Binder mutations against the YjcQ family protein from Acidaminococcus massiliensis

Target sequence, YjcQ family protein (possibly one domain of it): MDNIRIIYRILSVLNSSMDTETFDERSLSPETLGITRARLLSLMRMLIQGGLVEGISVDVDTDGHFLVSKGRPRITLKGLDRLYPHDDYEKPKPNPLYTHGI

Starting binder sequence, the first parent: SLMEEILKLALRLYELVKRKLEKEGSEEAKKLKEIIFRIMFRILYYYDRGREKEMKKNVKIFLERVKDVVEKDEEMKEIEKELKKLVN

A model of the two together, with the target as the first chain:
Amino acid sequence: MDNIRIIYRILSVLNSSMDTETFDERSLSPETLGITRARLLSLMRMLIQGGLVEGISVDVDTDGHFLVSKGRPRITLKGLDRLYPHDDYEKPKPNPLYTHGI
Amino acid sequence: SLMEEILKLALRLYELVKRKLEKEGSEEAKKLKEIIFRIMFRILYYYDRGREKEMKKNVKIFLERVKDVVEKDEEMKEIEKELKKLVN
Repeated sequence: MDNIRIIYRILSVLNSSMDTETFDERSLSPETLGITRARLLSLMRMLIQGGLVEGISVDVDTDGHFLVSKGRPRITLKGLDRLYPHDDYEKPKPNPLYTHGI
Repeated sequence: SLMEEILKLALRLYELVKRKLEKEGSEEAKKLKEIIFRIMFRILYYYDRGREKEMKKNVKIFLERVKDVVEKDEEMKEIEKELKKLVN
């Protein structure tokens, strides 16, 4: 069980969720990811602190308990940059709609 | 499968190198840790999409970036040797 593989899956799920109006929380459940709740929340806290995820907060109190805000987790631009390969390995084809929308 | 065997070995080597870099704690070690994290993400990206050639290319990049760390550790050298066989 590799933390970096789980982080990759978390970011991939959040990227895919941008295509839907609602977020299915089961897609990031401990059961779906095959990890404990504590590990999931630790990884989410790391991703939020690193600026890869936003929209919620995960804090740890002095007793070691996780405090999770209500809300929808979202991938940031920094998270998207991490998720996709850089251009120096291959040139992605331009997305005409994306290019025109900016 | 070949891609799964490559990924398993690459992830194992990544964890060993990461732990050594965390123990070292230098600015150079911190920079290398971030670099190999990004390379591992590219490896996972191509693995997930079945793009074996691109995955192998990025494993080779990973091995080059960690060679100085790997050469000082026997377990890491064994993993590197196996990975090189699989990625040519």

The structures and the effects on binding described here are all computed from models, and no experiment has yet tested them.

1. Does the double mutation D48N, N58L strengthen how the binder holds onto the target? D48 sits on the binder's helix 2 and N58 on its helix 3.
Result: No, binding is predicted to get weaker, and the parent stays as it is. At position 48, aspartate and asparagine alike only graze the target's Y8, so the loss of a negative charge changes little that we can see. Position 58 has no steady target contact with either side chain. The binder's F37 even gains packing on the target's I7. The contacts therefore don't explain the drop, and nothing here separates the two mutations.

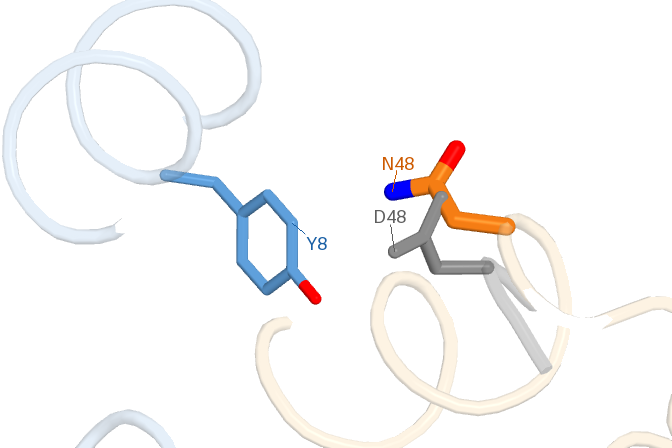
D48N beside the target's Y8, with the old side chain in gray, the new one in orange and the target's residues in blue. Throughout, dashed lines are the polar contacts of just the one model drawn; the text counts only contacts that most of the models share.

2. Would L7Q, L11K, E15K and F37A together be considered an affinity-maturing change? The first three lie on the binder's helix 1, the last on helix 2.
Result: No, the prediction is that they erode affinity, and by a large margin, so the parent is kept. In the parent, L11 packs on the target's D2, F37 packs on the target's I4 and R82, L7 lightly touches R5, and E15 sits near D2 with the same negative charge. The model settles on no reliable bound arrangement for the mutant, so its new contacts can't be read. A likely contributor is the loss of greasy surface at several positions at once. The two lysines could in principle suit D2, but any such benefit doesn't rescue this combination.

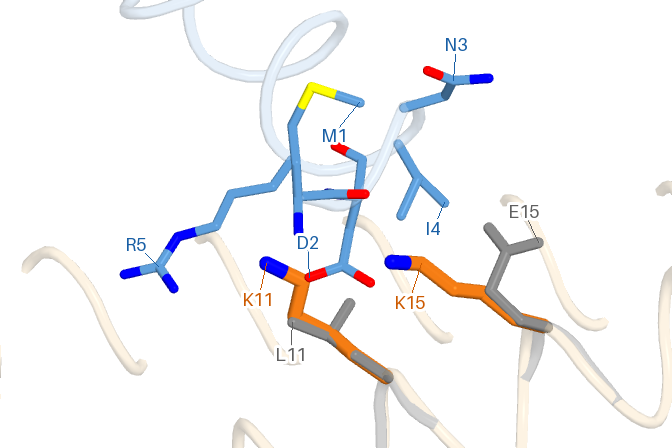
L11K and E15K, with the mutant laid onto the parent's pose, near the target's M1, D2, N3, I4 and R5.

3. Identify the impact of L44F, Y45F, R49Q and E54D on the binding strength of this binder. Three of these positions are on helix 2, and E54 is on helix 3.
Result: Binding strength is predicted to be essentially unaffected, and the parent carries on unchanged. F44 keeps all of L44's packing, on the target's I4, R5 and Y8. F45 still packs on P85 but no longer on Y84, and Q49 gives up the hydrogen bond that R49 makes to Y8. Position 54 touches nothing steadily before or after. Perhaps the preserved greasy packing makes up for the lost polar contact, though offsetting effects within the group can't be ruled out.

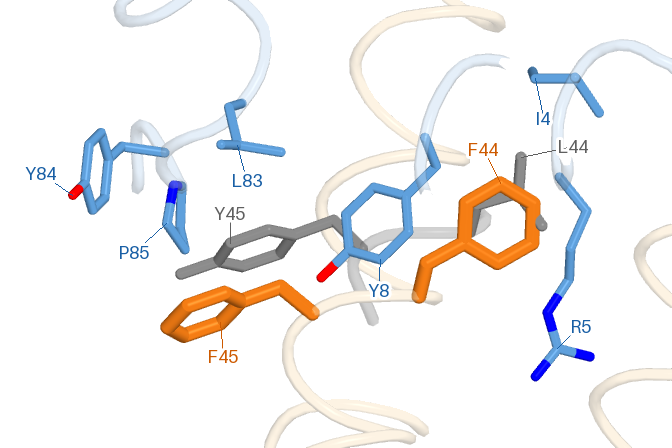
L44F and Y45F with the target's I4, R5, Y8, L83, Y84 and P85.

4. How does the pair E34D, F41M change affinity for the target? Both residues are on the binder's helix 2.
Result: It probably raises it, and this mutant becomes the new parent, carrying D34 and M41 forward. The shorter D34 keeps the salt bridge with the target's R82. M41 packs on Y8, R82 and L83, whereas F41 also reached I4, I7 and L11. The binder shifts in its pose, F37 now packs on I7 as well, and D48 forms a hydrogen bond to Y8. One inference is that slimmer, flexible methionine lets the neighbors settle better, but the two mutations arrive together and neither can claim the gain.

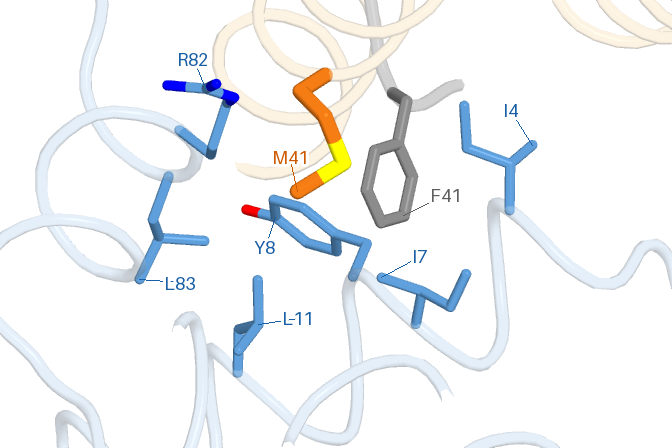
F41M with the target's I4, I7, Y8, L11, R82 and L83.

5. Does E28G with R65N strengthen how the binder holds onto the target? E28 is on helix 2 and R65 on helix 3.
Result: No, binding is predicted to stay roughly where it was, and the parent is retained. G28 only brushes the target's L97, where E28 had no steady contact. N65 merely grazes P92, on which R65 packs. Meanwhile the pose shifts, and the binder's R38 and R42 both pack on the target's Y89, with R38 also hydrogen bonding to it. These new contacts may offset the weaker one at position 65.

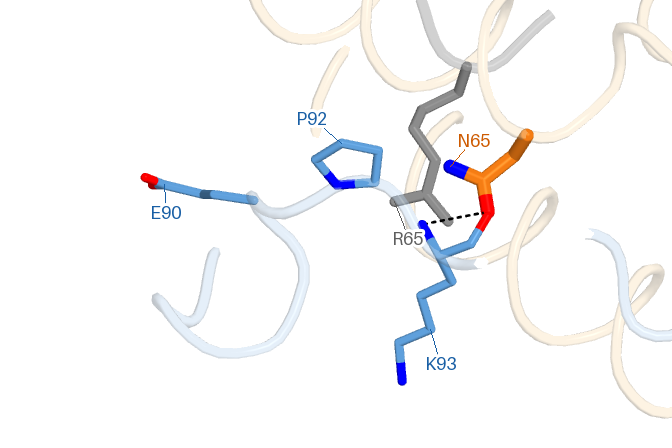
R65N near the target's E90, P92 and K93.

6. Would E28W, M40Q, Y45D and R65E be considered an affinity-maturing change? The first three are on helix 2, the fourth on helix 3.
Result: No, they are predicted to erode affinity severely, and the parent remains. Y45 packs on the target's Y84 and P85; D45 leaves both and turns to Y8, packing there and forming a hydrogen bond. Q40 still packs on I4 as M40 does, W28 finds no steady partner, and E65 loses R65's packing on P92. The pose moves, and the binder's Y46 and R49 lose their contacts with P85 and Y8. Replacing an aromatic ring with a small charged group at position 45 plausibly hurts, although four mutations share the blame.

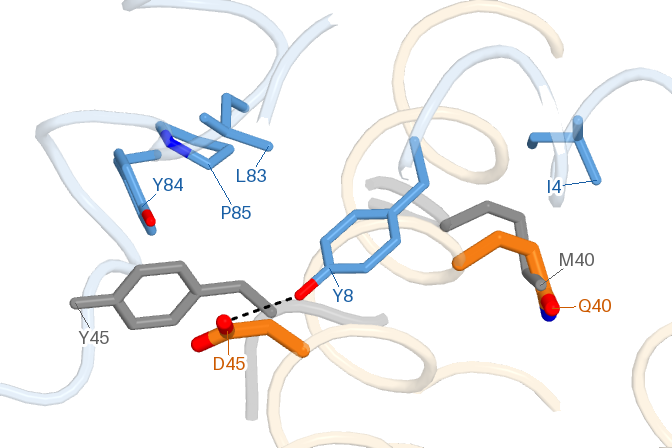
M40Q and Y45D with the target's I4, Y8, L83, Y84 and P85.

7. Identify the impact of I61Y and E64Q, both on helix 3, on the binding strength of this binder.
Result: Binding strength is predicted to be about the same, and the parent stays. I61 barely reaches the target's D88, and Y61 makes no steady contact at all. Position 64 is idle with glutamate or glutamine. The pose shifts a little, but the modeled change in contacts is small, which fits the flat outcome.

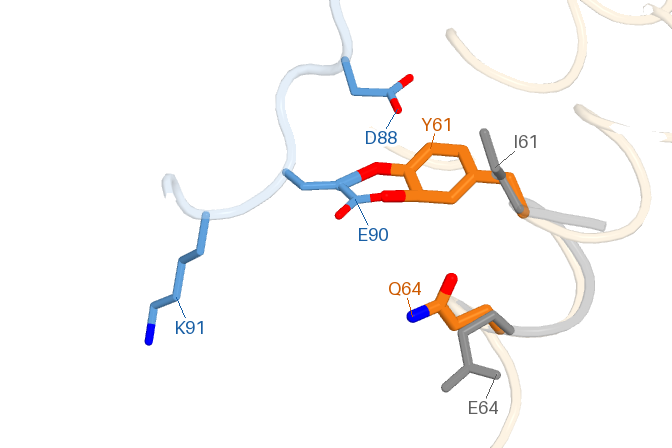
I61Y and E64Q near the target's D88, E90 and K91.

8. How does L44I with Y46V change affinity for the target? Both positions lie on helix 2.
Result: It probably leaves it unchanged, so the parent is not replaced. I44 packs on the target's I4, R5 and Y8, exactly the residues L44 covers. V46 loses the packing that Y46 has on P85, and after a shift in pose the binder's Y45 no longer packs on P85 either. The likely reading is that the greasy contact at position 44 is preserved, while some contact with P85 can be spared.

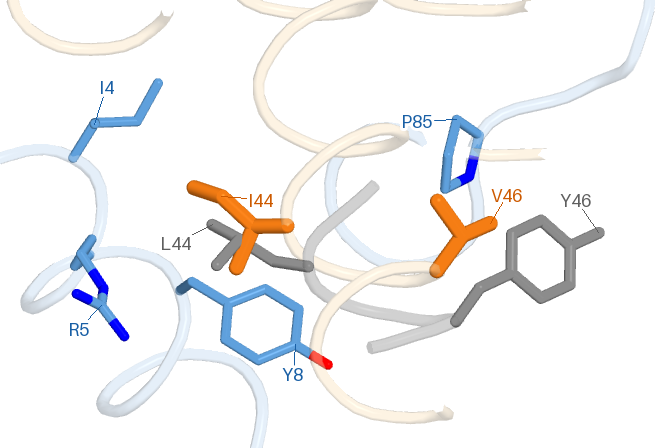
L44I and Y46V with the target's I4, R5, Y8 and P85.

9. Does the set R38W, M40F, E64W, R65I strengthen how the binder holds onto the target? Positions 38 and 40 are on helix 2, and 64 and 65 on helix 3.
Result: No, binding is predicted to get much weaker, and the parent holds its place. In the parent, R38 packs on the target's R82 despite their matching positive charges, M40 packs on I4, and R65 packs on P92; E64 has no steady contact. No dependable bound pose emerges for the mutant. Swapping polar or charged side chains for greasy ones, two of them bulky tryptophans, may disturb the fit, but the model doesn't show which swap matters.

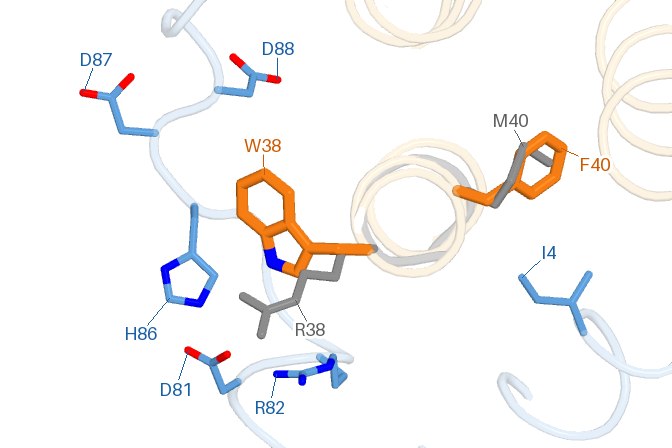
R38W and M40F, with the mutant laid onto the parent's pose, near the target's I4, D81, R82, H86, D87 and D88.

10. Would F37A, M41Y, R42Y and Y47E be considered an affinity-maturing change? All four are on helix 2.
Result: No, they are predicted to erode affinity, and the parent continues. F37 packs on the target's I4, I7 and R82, but A37 only brushes I4. Y41 trades contact with L83 for contact with I4, and Y42 adds Y89 to the existing packing on P85. E47 loses a faint touch on R5. In the shifted pose, the binder's D34 loses its salt bridge with R82 and R38 stops packing there. The shrunken side chain at 37 and the lost salt bridge are plausible costs that the added tyrosine contacts don't repay.

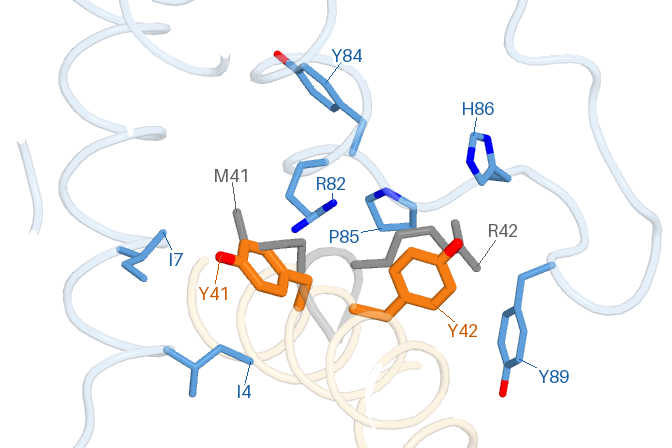
M41Y and R42Y with the target's I4, I7, R82, Y84, P85, H86 and Y89.

11. Identify the impact of F37I and M41D, both on helix 2, on the binding strength of this binder.
Result: Binding strength is predicted to decrease sharply, leaving the parent in place. F37 covers the target's I4, I7 and R82, while M41 covers Y8, R82 and L83. With isoleucine and aspartate there instead, the modeled complex has no trustworthy arrangement. A charged aspartate is a poor match for a largely greasy surface, which is a reasonable suspicion, but F37I comes with it and is not cleared.

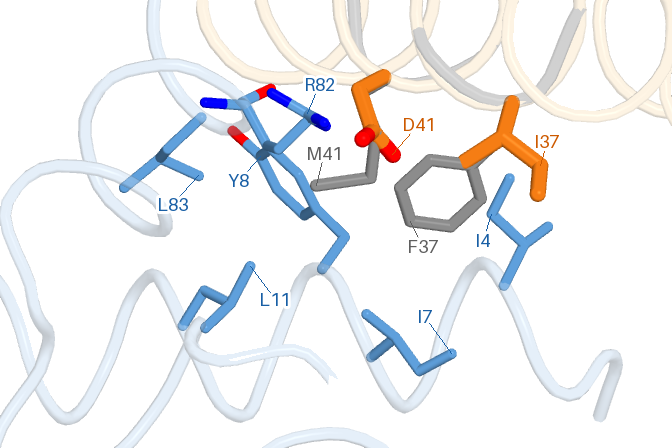
F37I and M41D, with the mutant laid onto the parent's pose, near the target's I4, I7, Y8, L11, R82 and L83.

12. How does the combination L11Y, K57F, N58D, E64K change affinity for the target? L11 is on helix 1 and the others are on helix 3.
Result: It probably lowers it a great deal, and the parent stands. The binder's L11 packs on the target's D2 and R5, K57 lightly touches D88, and positions 58 and 64 have no steady contact. The mutant yields no convincing bound pose. Since L11 is the only one of the four with substantial contact, the larger tyrosine may fit badly there, but that remains a guess.

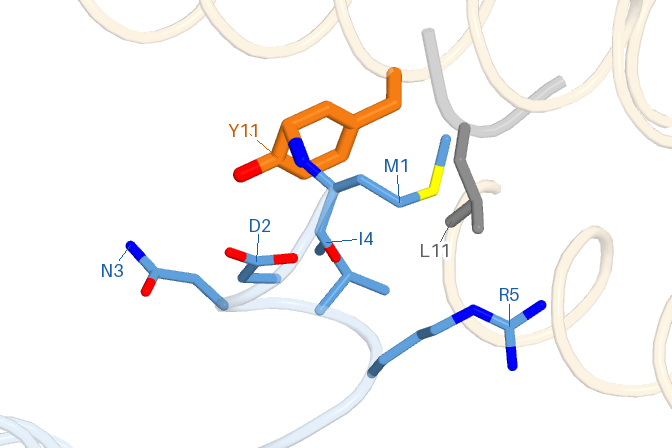
L11Y near the target's M1, D2, N3, I4 and R5.

13. Does the group Y14V, E27Q, M41F, R42T strengthen how the binder holds onto the target? Y14 is on helix 1, the rest on helix 2.
Result: No, binding is predicted to get weaker, and the parent is kept. V14 still packs on the target's I4, T42 still packs on P85, and position 27 stays out of contact. F41 gains I4, I7 and L11 while losing L83. The pose shifts: the binder's R38 and I39 now pack on Y89 and I61 on E90, but M40 and L44 let go of I4. More contacts at position 41 evidently don't guarantee tighter predicted binding; the larger ring may push its neighbors away.

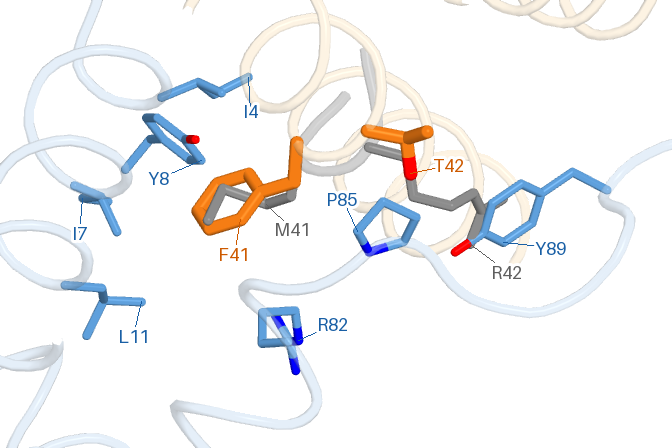
M41F and R42T with the target's I4, I7, Y8, L11, R82, P85 and Y89.

14. Would L44D, on helix 2, together with R65K, on helix 3, be considered an affinity-maturing change?
Result: No, the pair is predicted to erode affinity heavily, and the parent is unchanged. L44 packs on the target's I4, R5 and Y8, and R65 packs on P92. The mutant gives no bound pose worth reading. Phenylalanine and isoleucine at position 44 both kept the greasy packing without a predicted loss, so a charged aspartate in that spot is the likelier problem, though R65K is not tested alone.

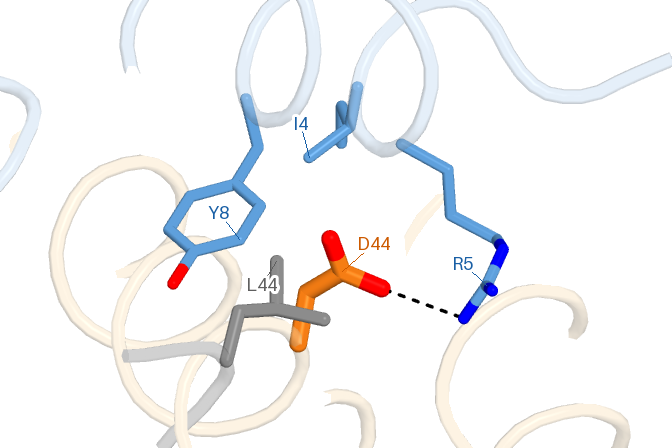
L44D with the target's I4, R5 and Y8.

15. Identify the impact of F37Y and R38E, neighbors on helix 2, on the binding strength of this binder.
Result: Binding strength is predicted to decrease greatly, and the parent survives. F37 packs on the target's I4, I7 and R82; R38 packs on R82 as well, like charge facing like charge. On paper, E38 would oppose R82's charge more favorably, yet no stable complex is modeled. The target's acidic D81 is also close by, so a negative charge at 38 may be unwelcome. Tyrosine's added polar group at 37 is another candidate.

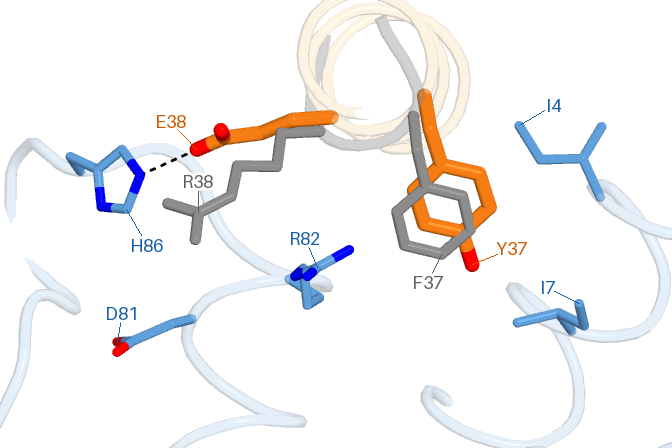
F37Y and R38E near the target's I4, I7, D81, R82 and H86.

16. How do E27R, K31E, R42Q and N58E change affinity for the target? The first three are on helix 2 and the last is on helix 3.
Result: They probably leave it unchanged, and the parent stays. Q42 keeps R42's packing on the target's P85 and adds a hydrogen bond to the backbone of Y84. E58 forms a hydrogen bond to Y89, where N58 had no steady contact. Against that, E31 loses K31's packing on Y98, and the binder's M41 lets go of L83 as the pose shifts. R27 is as idle as E27. Gains and losses may simply cancel.

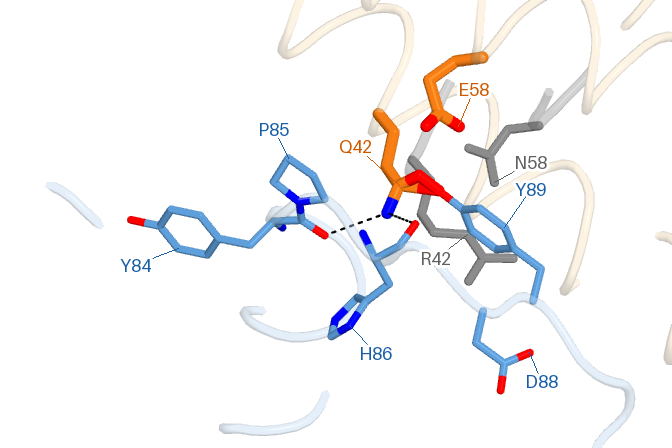
R42Q and N58E with the target's Y84, P85, H86, D88 and Y89.

17. Does E27A with E28Q, side by side on helix 2, strengthen how the binder holds onto the target?
Result: No, binding is predicted to stay about where it was, so the parent is carried on. Neither position has a steady target contact before or after the mutation. The pose shifts, but removing these two negative charges leaves the listed contacts alone. That suits a pair of residues lying outside the working interface.

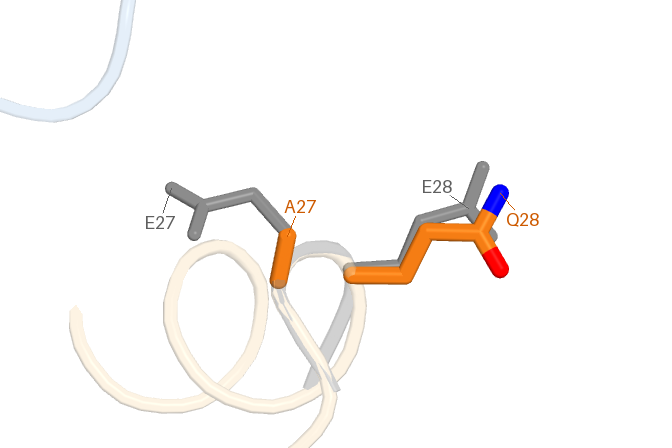
E27A and E28Q, with the parent laid onto the mutant's pose and no target residue close enough to be drawn.

18. Would E27R, K31Y, N58R and I61F be considered an affinity-maturing change? Two are on helix 2 and two on helix 3.
Result: No, affinity is predicted to stay flat, and the parent remains. Y31 gives up K31's packing on the target's Y98 for a faint touch on Y89. F61 loses I61's slight contact with D88, and R27 and R58 find no steady partner. In the shifted pose, the binder's Y45 and Y46 no longer pack on P85, while R42 gains a hydrogen bond to that residue's backbone. The new polar contact may compensate in part.

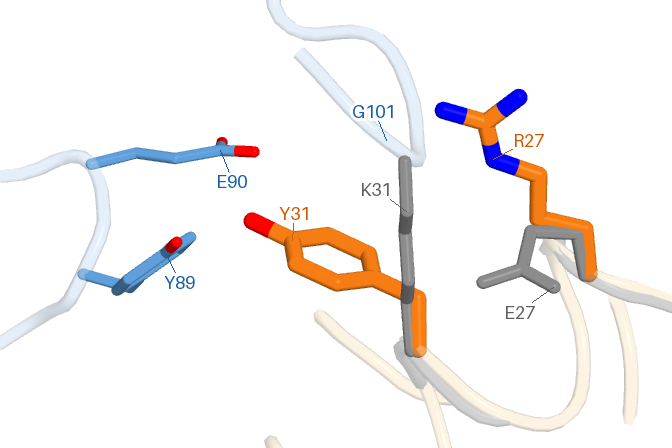
E27R and K31Y, with the parent laid onto the mutant's pose, near the target's Y89, E90 and G101.

19. Identify the impact of E15N, R42A, D48E and E54M on the binding strength of this binder. E15 is on helix 1, R42 and D48 are on helix 2, and E54 is on helix 3.
Result: Binding strength is predicted to increase by a large margin, and all four mutations enter a new parent. N15 forms a hydrogen bond to the target's D2, where E15 had no steady contact. A42 still packs on P85 despite its small size. E48 keeps packing on Y8 but loses D48's hydrogen bond, and M54 has no steady contact. The pose shifts, with the binder's I39 now packing on Y89 and M41 on I4. Removing a negative charge near D2 may help, but the four mutations can't be separated.

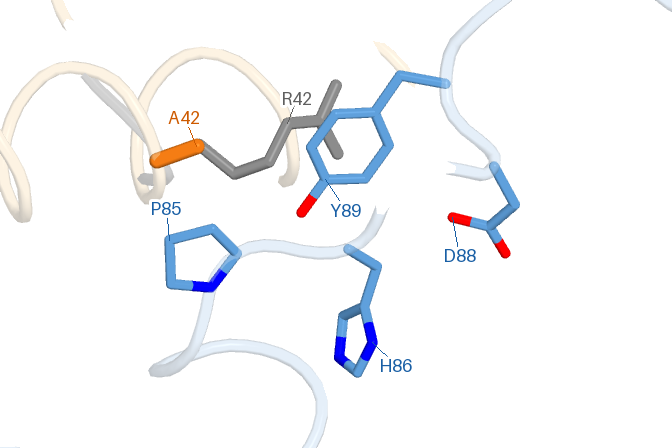
R42A with the target's P85, H86, D88 and Y89.

This last mutant is the overall best, predicted to bind far better than the starting design. It carries E15N, E34D, F41M, R42A, D48E and E54M.

Final binder sequence: SLMEEILKLALRLYNLVKRKLEKEGSEEAKKLKDIIFRIMMAILYYYERGREKMMKKNVKIFLERVKDVVEKDEEMKEIEKELKKLVN

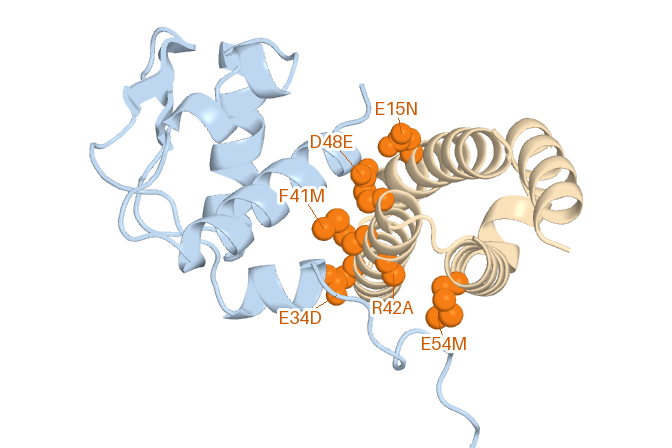
The whole final complex, with the target in pale blue, the binder in pale orange and the side chains that differ from the start as orange spheres.

What does this target want from a binder? The predictions favor a greasy helix 2 laid against the target's I4, I7, Y8 and L83. Position 44 needs a greasy side chain: leucine, isoleucine and phenylalanine all serve, while aspartate appears in a failed pair. At 37, keep phenylalanine; alanine, isoleucine and tyrosine all come with losses, though never alone. At 41, methionine is the best-supported choice, and aspartate is best avoided. Methionine at 40 is also the safer choice, since its replacements appear only in much weaker groups.

Around that core, the predictions favor charge and polarity in chosen places. D34 pairs with the target's R82, and R38 forms salt bridges with D81 and D88 in the final model, so keep both. On helix 1, retain L11 against D2 and R5, and prefer asparagine at 15, where it meets D2.

Near P85, an aromatic residue at 45 is a sound choice, and phenylalanine is tolerated; aspartate is a risk. Position 42 can be small: alanine belongs to the best design, glutamine is neutral, and tyrosine and threonine appear only in weaker groups. Position 46 tolerates valine.

Positions 27 and 61 look forgiving in the variants tried, and 28 accepts glycine or glutamine. Position 58 is less clear, because its outcomes vary with its companions. Above all, avoid placing a charge in the greasy core, and don't assume that a bigger side chain or a longer list of contacts means stronger predicted binding.